The target is single-stranded DNA-binding protein.

Target sequence: MLNRIVLMGRLTRDPELRRTQSGTAVVSFSIACDRDYAAQGAERETDFIDIVAWRGTAEFVEKYFGKGRMIVVGGRLQIRNWEDRDGNKRRSAEVVADSVYFGDSKRDGDGGKPKGEPTYDPTGGFSQIEGEEELPF

Starting binder, a nanobody numbered sequentially along its chain: QVQLQESGGGLVQAGGSLRLSCAASGSTVRFELMGWYRQAPGKQRELVAVIIDGISLYADSVKGRFTISRDNAKNTVYLQMDSLRPEDTAVYYCNAAPKDEPGKQYWGQGTQVTVSS

Structure prediction before any mutation:
């Protein structure tokens, strides 16, 4: 059955990589997605959407993304049912990402320093990210 | 080896239109995402528009003026730019990403768009 979600938003904090008992990488993070409309004089409303990524996707996110960075996510909606301490049924929605992409350039010089070394440099179309050249991300 | 080639840039007066094209060649790789980024002098490169799984996403600054489209048979992505403003002056870069290779992205060399007032 069809279940496909595509989102663009900014990470609300640095992603935290974790590993399962079998060593599988997993990362959980949230993105802030501003709505297209706001009432006159009102601030835009923002949807905070939880994302989970696994394996290579998780490692890529943890290495190259941080708080405030724009990300494009492709994945599926997953609903997790659980019970709180009082016995109330709860539902948590999250997007299981299978694809992630940069939405903006790597940030420089503010409180949300970019993680890691420069990312992909497709020499056939881009300069390497080494600080003295035009940066693709 | 994949190569992306942009075309259609140039000089245009404010309020005018341009259509950018970017063809991917040199591979049978199917791209999940194709899109456009731009970089103005002295600014960071920013996303303009992307198309993924038939869904189009736009930066706020271009919504309603720009339209992204794709021809899968030709491995080509287009950017129709209408109601151009001087602020749209930038080098426009084509981007494509394959489905099964996290973090792998291909970029074009860029095409200059200059909008005169």
């Amino acid at each position: 059955m069809l279940n496909r979600i595509v989102l663009m938003g900014r990470l609300t904090r640095d992603p935290e990589l974790r590993r399962t008992q079998s060593g599988t990488a997993v990362v959980s993070f949230s993105i802030a997605c501003d709505r297209d409309y706001a009432a006159q004089g009102a601030e835009r409303e923002t949807d905070f959407i939880d994302i989970v990524a696994w394996r290579g996707t998780a490692e890529f996110v943890e290495k190259y993304f941080g708080k405030g960075r724009m990300i494009v996510v492709g994945g599926r909606l997953q609903i997790r049912n659980w019970e709180d301490r009082d016995g109330n049924k709860r539902r948590s929605a999250e997007v299981v990402a299978d694809s992630v992409y940069f939405g903006d350039s790597k940030r420089d010089g503010d409180g949300g320093k970019p993680k890691g070394e420069p990312t992909y440099d497709p020499t056939g179309g881009f300069s390497q990210i080494e600080g003295e050249e035009e940066l693709p991300f | 080896q994949v190569q992306l080639q942009e075309s259609g840039g140039g000089l245009v007066q404010a309020g005018g239109s341009l259509r950018l094209s970017c063809a991917a060649s040199g591979s049978t790789v199917r791209f999940e995402l194709m899109g456009w980024y731009r970089q103005a002098p002295g600014k960071q490169r920013e996303l303009v528009a992307v198309i993924i799984d038939g869904i189009s996403l736009y930066a706020d600054s271009v919504k309603g003026r720009f339209t992204i489209s794709r021809d899968n048979a030709k491995n080509t992505v287009y950017l129709q730019m209408d109601s151009l403003r001087p602020e749209d002056t930038a080098v426009y870069y084509c981007n494509a990403a394959p489905k099964d290779e996290p973090g792998k992205q291909y970029w074009g060399q860029g095409t200059q768009v200059t909008v005169s007032s």

All structures and binding outcomes here are computed predictions, not measurements.

## Trial 1: I55V and A97Q

The binder's Ile55 (CDR2) and Ala97 (CDR3) have no reliable contacts, since the starting design cannot be placed with confidence. Are I55V and A97Q predicted to reduce binding?

Result: No, they increase it, and this variant becomes the template, the best design so far. Val55 rests on the target's Val6. Gln97 lies against the target's Tyr101 and hydrogen-bonds to the backbone of Phe102. That bond may anchor CDR3, but either substitution could explain the gain.

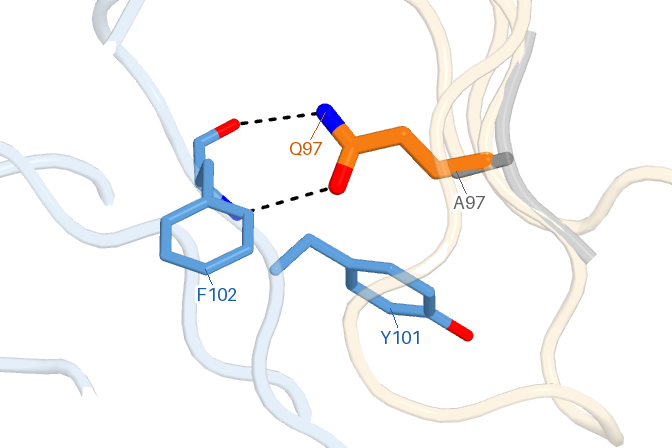
A97Q beside target Tyr101 and Phe102, with the old binder overlaid on the new pose (old side chain gray, new orange, target blue). Here and below, any dashes link polar atoms that lie close in one sampled model; the text follows the consensus of the predictions, so the two can differ.

## Trial 2: E32D and L33Q

In CDR1, Glu32 touches the target's Tyr101, and Leu33 touches both Val72 and Tyr101. What happens to predicted affinity with E32D and L33Q?

Result: It falls, and the template stays. The variant has no dependable pose. A polar glutamine probably suits this hydrophobic patch poorly, though the shorter aspartate could also contribute.

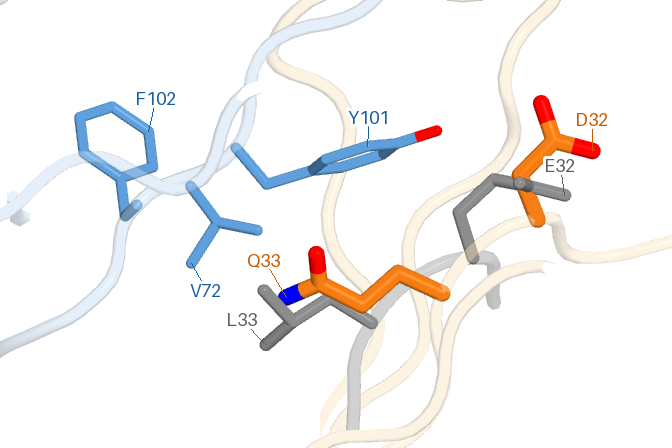
L33Q and E32D with target Val72, Tyr101 and Phe102.

## Trial 3: I52L and D53E

In CDR2, Ile52 contacts the target's Val72 and Tyr101, while Asp53 forms a salt bridge with its Arg4. Where does the I52L, D53E variant rank relative to the template?

Result: Above it, so both are kept. The binder shifts, Leu52 meets Val6 and Tyr101, and Glu53 retains the salt bridge. Leucine's shape or glutamate's longer reach may improve the fit.

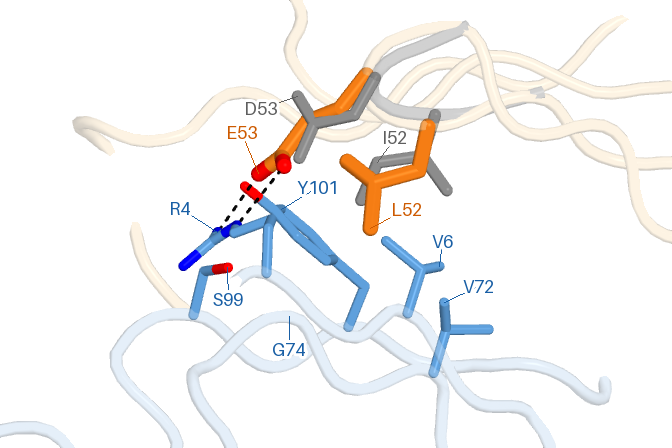
I52L and D53E with target Arg4, Val6, Val72 and Tyr101.

## Trial 4: Q105I

Gln105 in CDR3 leans on the target's Phe102. Is Q105I expected to let the binder engage more strongly?

Result: No, about as strongly, so the template stands. Ile105 also touches Phe102, and in the shifted pose the binder's Arg45 gains a backbone hydrogen bond to the target's Ser105. Extra hydrophobicity seems to add little here.

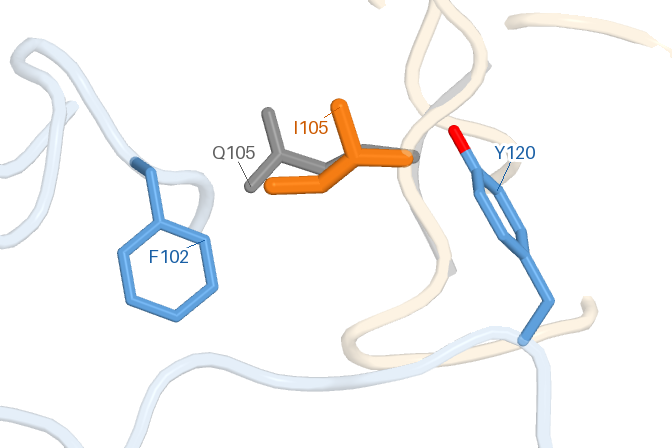
Q105I with target Phe102 and Tyr120.

## Trial 5: Q97W

The binder's Gln97 sits against the target's Tyr101 and Phe102 and hydrogen-bonds to the latter's backbone. Does Q97W damage the modelled interface?

Result: Yes, binding likely suffers badly, and Gln97 stays. No convincing pose remains. Tryptophan is probably too bulky to fit and reproduce the amide's hydrogen bond.

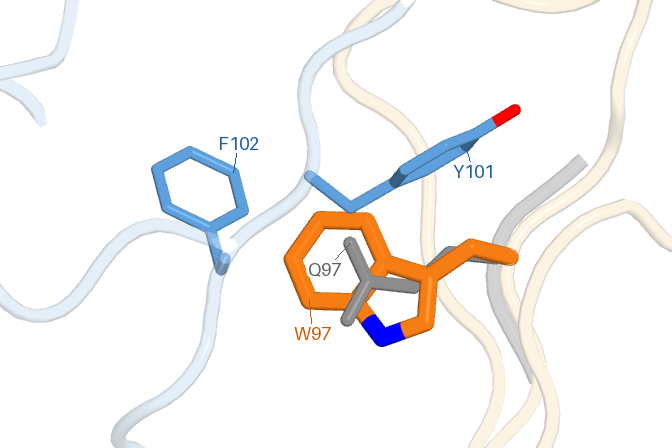
Q97W with target Tyr101 and Phe102, the variant overlaid on the earlier pose.

## Trial 6: L57F

Leu57 in CDR2 contacts the target's Met8. Is L57F predicted to reduce binding?

Result: No, it increases it, and Phe57 joins the template. The ring spans Val6, Leu7 and Met8, while the binder moves and its Leu47 leaves the target's Gly103. Broader coverage of this hydrophobic strand likely explains the gain.

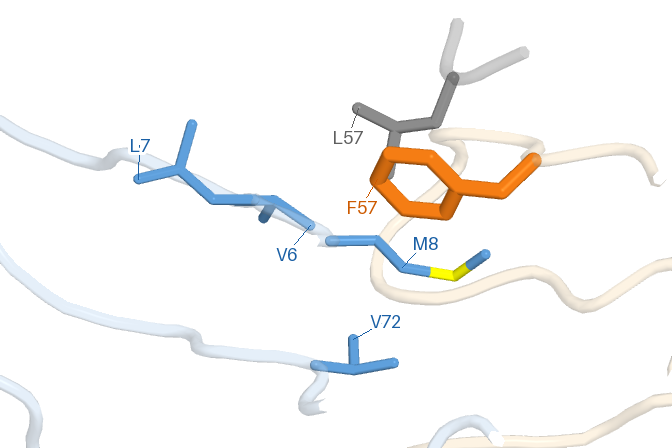
L57F with target Val6, Leu7, Met8 and Val72.

## Trial 7: V55I and F57L

The binder's Val55 touches the target's Val6, and Phe57 covers Val6 through Met8. What happens to predicted affinity when V55I and F57L restore the starting residues?

Result: It falls, so neither is kept. Ile55 still touches Val6, but Leu57 reaches only Met8. As the pose changes, the binder's Glu53 loses Val6, while its Arg45 and Leu47 pick up the target's Tyr120 and Gly103. Given trial 6, losing the ring is the likelier cause.

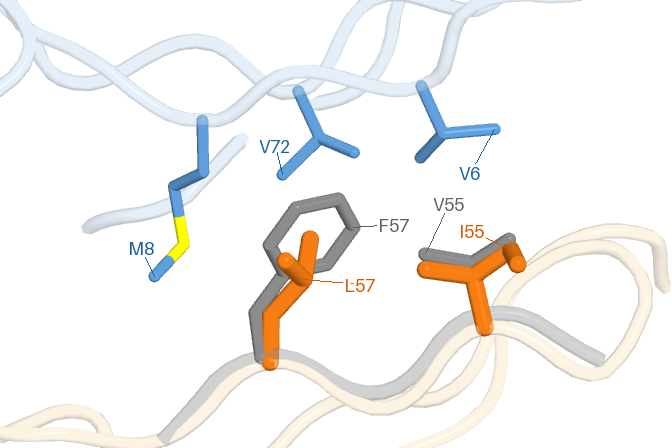
F57L and V55I with target Val6, Met8 and Val72.

## Trial 8: E53N and G103L

The binder's Glu53 pairs with the target's Arg4 and touches Val6, while its Gly103, in CDR3, only grazes Phe60 and Phe102. Where does the E53N, G103L variant rank relative to the template?

Result: Far below it, and both are dropped. The binder repositions, Asn53 scarcely reaches Arg4 or Val6, and Leu103 meets the target's Tyr64. The lost salt bridge is a plausible cause, although leucine may also disturb the loop.

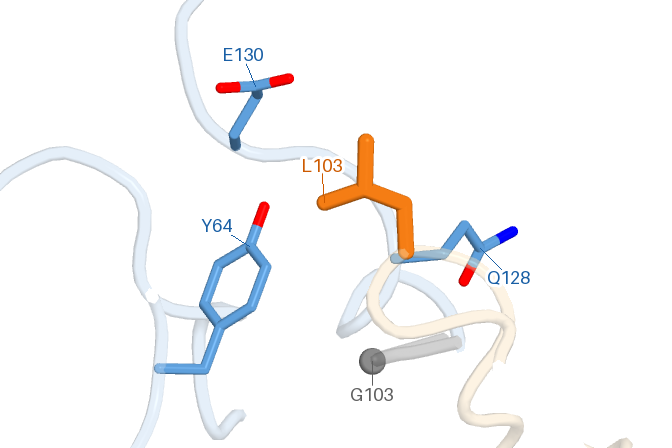
G103L with target Tyr64, Gln128 and Glu130.

## Trial 9: F57Y

The binder's Phe57 lies across the target's Val6, Leu7 and Met8. Is F57Y expected to let the binder engage more strongly?

Result: No, less strongly, so Phe57 remains. The pose shifts and Tyr57 keeps only Met8. Its hydroxyl probably prevents the ring from settling on this nonpolar surface.

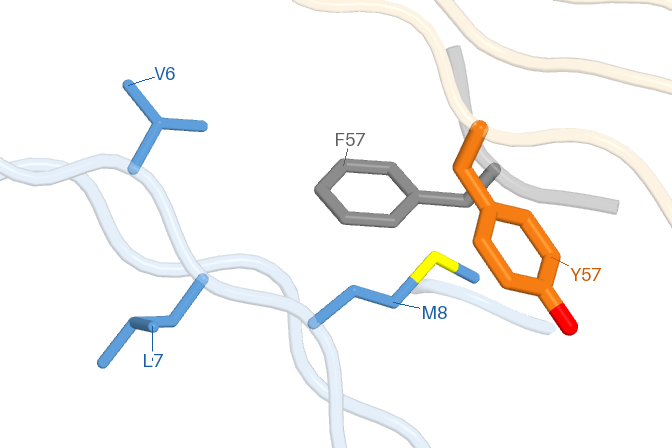
F57Y with target Val6, Leu7 and Met8.

## Trial 10: Q105M

The binder's Gln105 still rests on the target's Phe102. Does Q105M damage the modelled interface?

Result: No, binding likely holds, and the template is unchanged. Met105 keeps that contact despite a change in pose, suggesting that this position accepts polar and nonpolar side chains alike.

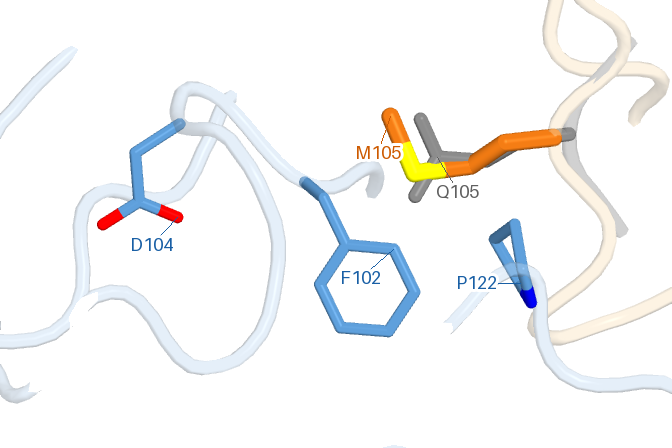
Q105M with target Phe102, Asp104 and Pro122.

## Trial 11: P98S

Pro98 in CDR3 just brushes the target's Tyr101. Is P98S predicted to reduce binding?

Result: No, it increases it, and Ser98 is carried forward. Serine makes equally little contact, but the binder resettles, bringing its Val50 onto the target's Met8 and its Lys99 onto Tyr101. Removing proline's backbone constraint may let the loop fit better.

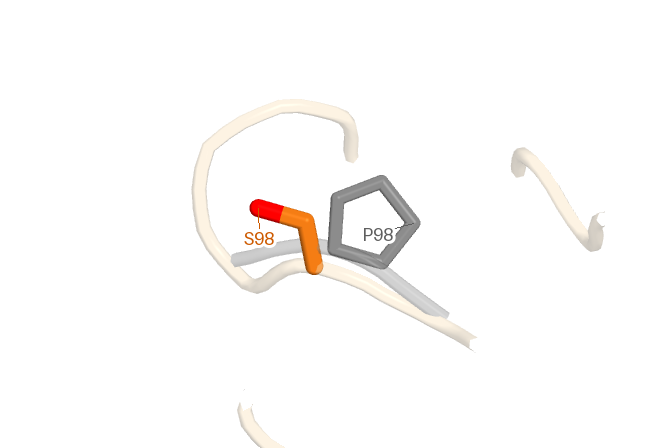
P98S, with no target residue near enough to be drawn.

## Trial 12: E32D

The binder's Glu32 lies against the target's Tyr101. What happens to predicted affinity with E32D alone?

Result: It holds steady, and Glu32 stays. Asp32 maintains the contact as the pose shifts. This points to L33Q as the problem in trial 2, though the template has changed since then.

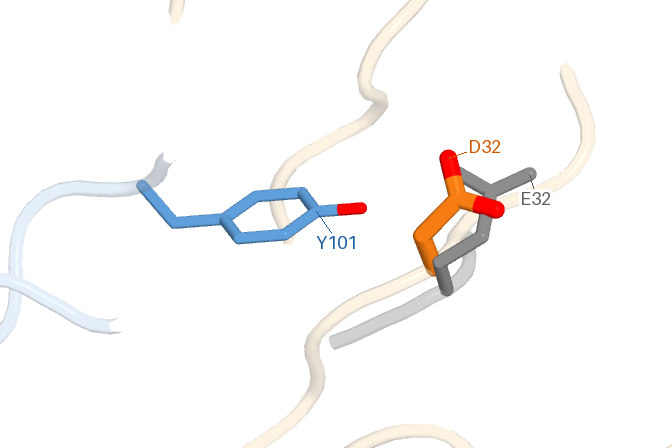
E32D with target Tyr101.

## Trial 13: G103K

The binder's Gly103 makes only glancing contact with the target's Phe60 and Phe102. Where does the G103K variant rank relative to the template?

Result: On par, so it is not adopted. In a shifted pose, Lys103 rests on the target's helical Phe60 and Tyr64 without evident benefit. Room for a long side chain here casts more suspicion on E53N in trial 8, though lysine and leucine differ.

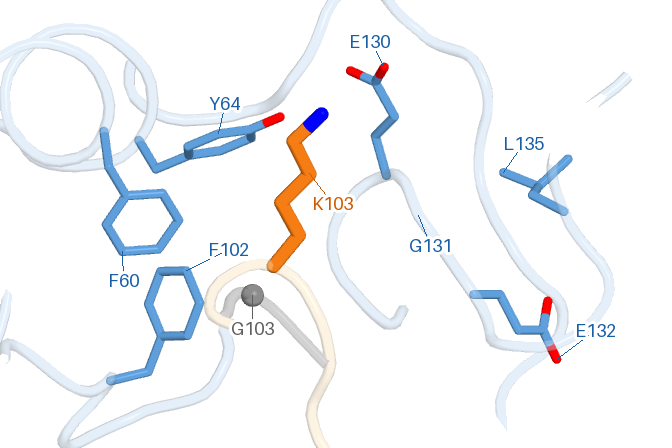
G103K with target Phe60, Tyr64, Phe102 and Glu130.

## Trial 14: V55D

The binder's Val55 sits on the target's Val6. Is V55D expected to let the binder engage more strongly?

Result: No, less strongly, so Val55 is retained. Asp55 hardly touches Val6, and the binder's Glu53 loses that contact too. A carboxylate likely prefers water to this hydrophobic spot.

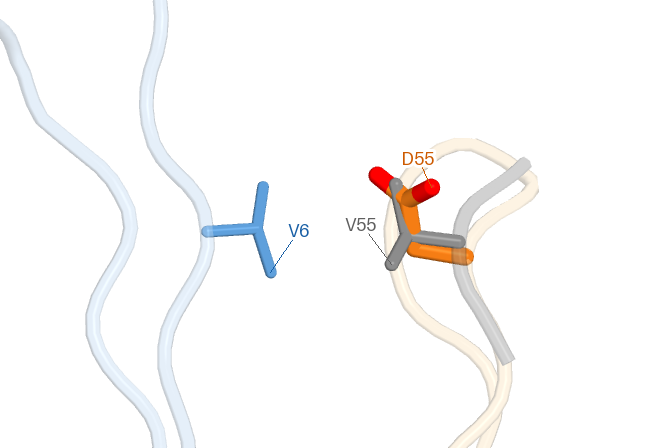
V55D with target Val6.

## Trial 15: E101R and Q105M

In CDR3, Glu101 has no lasting contact with the target, while Gln105 touches its Phe102. Do E101R and Q105M damage the modelled interface?

Result: No, they likely benefit binding, and both are kept. Arg101 also lacks a stable partner, and Met105 stays on Phe102. The pose shifts, the binder's Arg45 gains a backbone hydrogen bond to the target's Ser105, and its Val50 leaves Met8. Q105M alone was neutral on an earlier template, which hints at the charge reversal or the combination, but the contacts do not explain the gain.

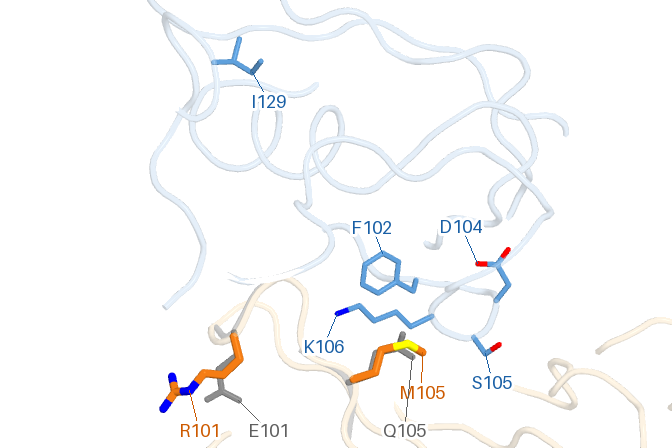
Q105M and E101R with target Phe102, Asp104, Ser105, Lys106 and Ile129.

## What the predictions favor

The best design, from trial 15, ranks far above the start and has a confidently predicted interface. It carries I52L, D53E, I55V, L57F, A97Q, P98S, E101R and Q105M.

Final binder: QVQLQESGGGLVQAGGSLRLSCAASGSTVRFELMGWYRQAPGKQRELVAVILEGVSFYADSVKGRFTISRDNAKNTVYLQMDSLRPEDTAVYYCNAQSKDRPGKMYWGQGTQVTVSS

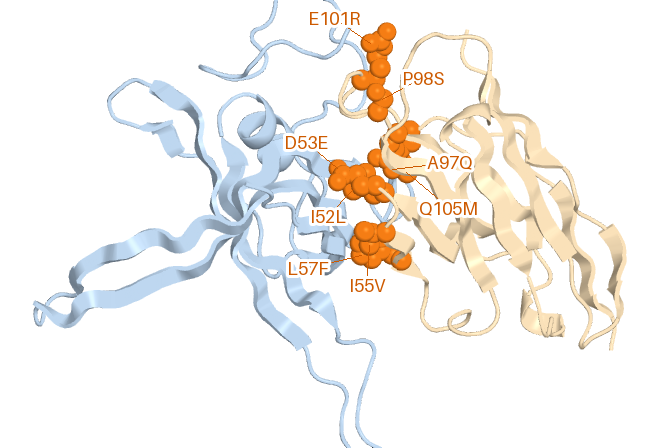
The final complex, with the target pale blue, the binder pale orange and substituted side chains as orange spheres.

The predictions favor nonpolar cover for the target's strands: binder Leu33 on Val72 and Tyr101, Leu52 on Val6 and Tyr101, Val55 on Val6, and Phe57 across Val6 through Met8. They also favor an acid at binder position 53 facing Arg4, glutamine at 97 bonding to the Phe102 backbone, and serine over proline at 98.

The binder's framework adds untested contacts. Leu47 covers the target's Met8, while Tyr37, Arg45 and Trp107 hold its loop from Gly103 to Ser105. Binder Asp60 and Lys63 form salt bridges with target Arg44 and Asp36, respectively, although Lys63 also sits near Arg44's like charge.

Binder positions 32 and 105 tolerate the alternatives tried, and 103 accepts lysine. The predictions argue against tryptophan at 97, aspartate at 55, and tyrosine or leucine at 57. Less certainly, they discourage a polar residue at 33 and removing the charge at 53.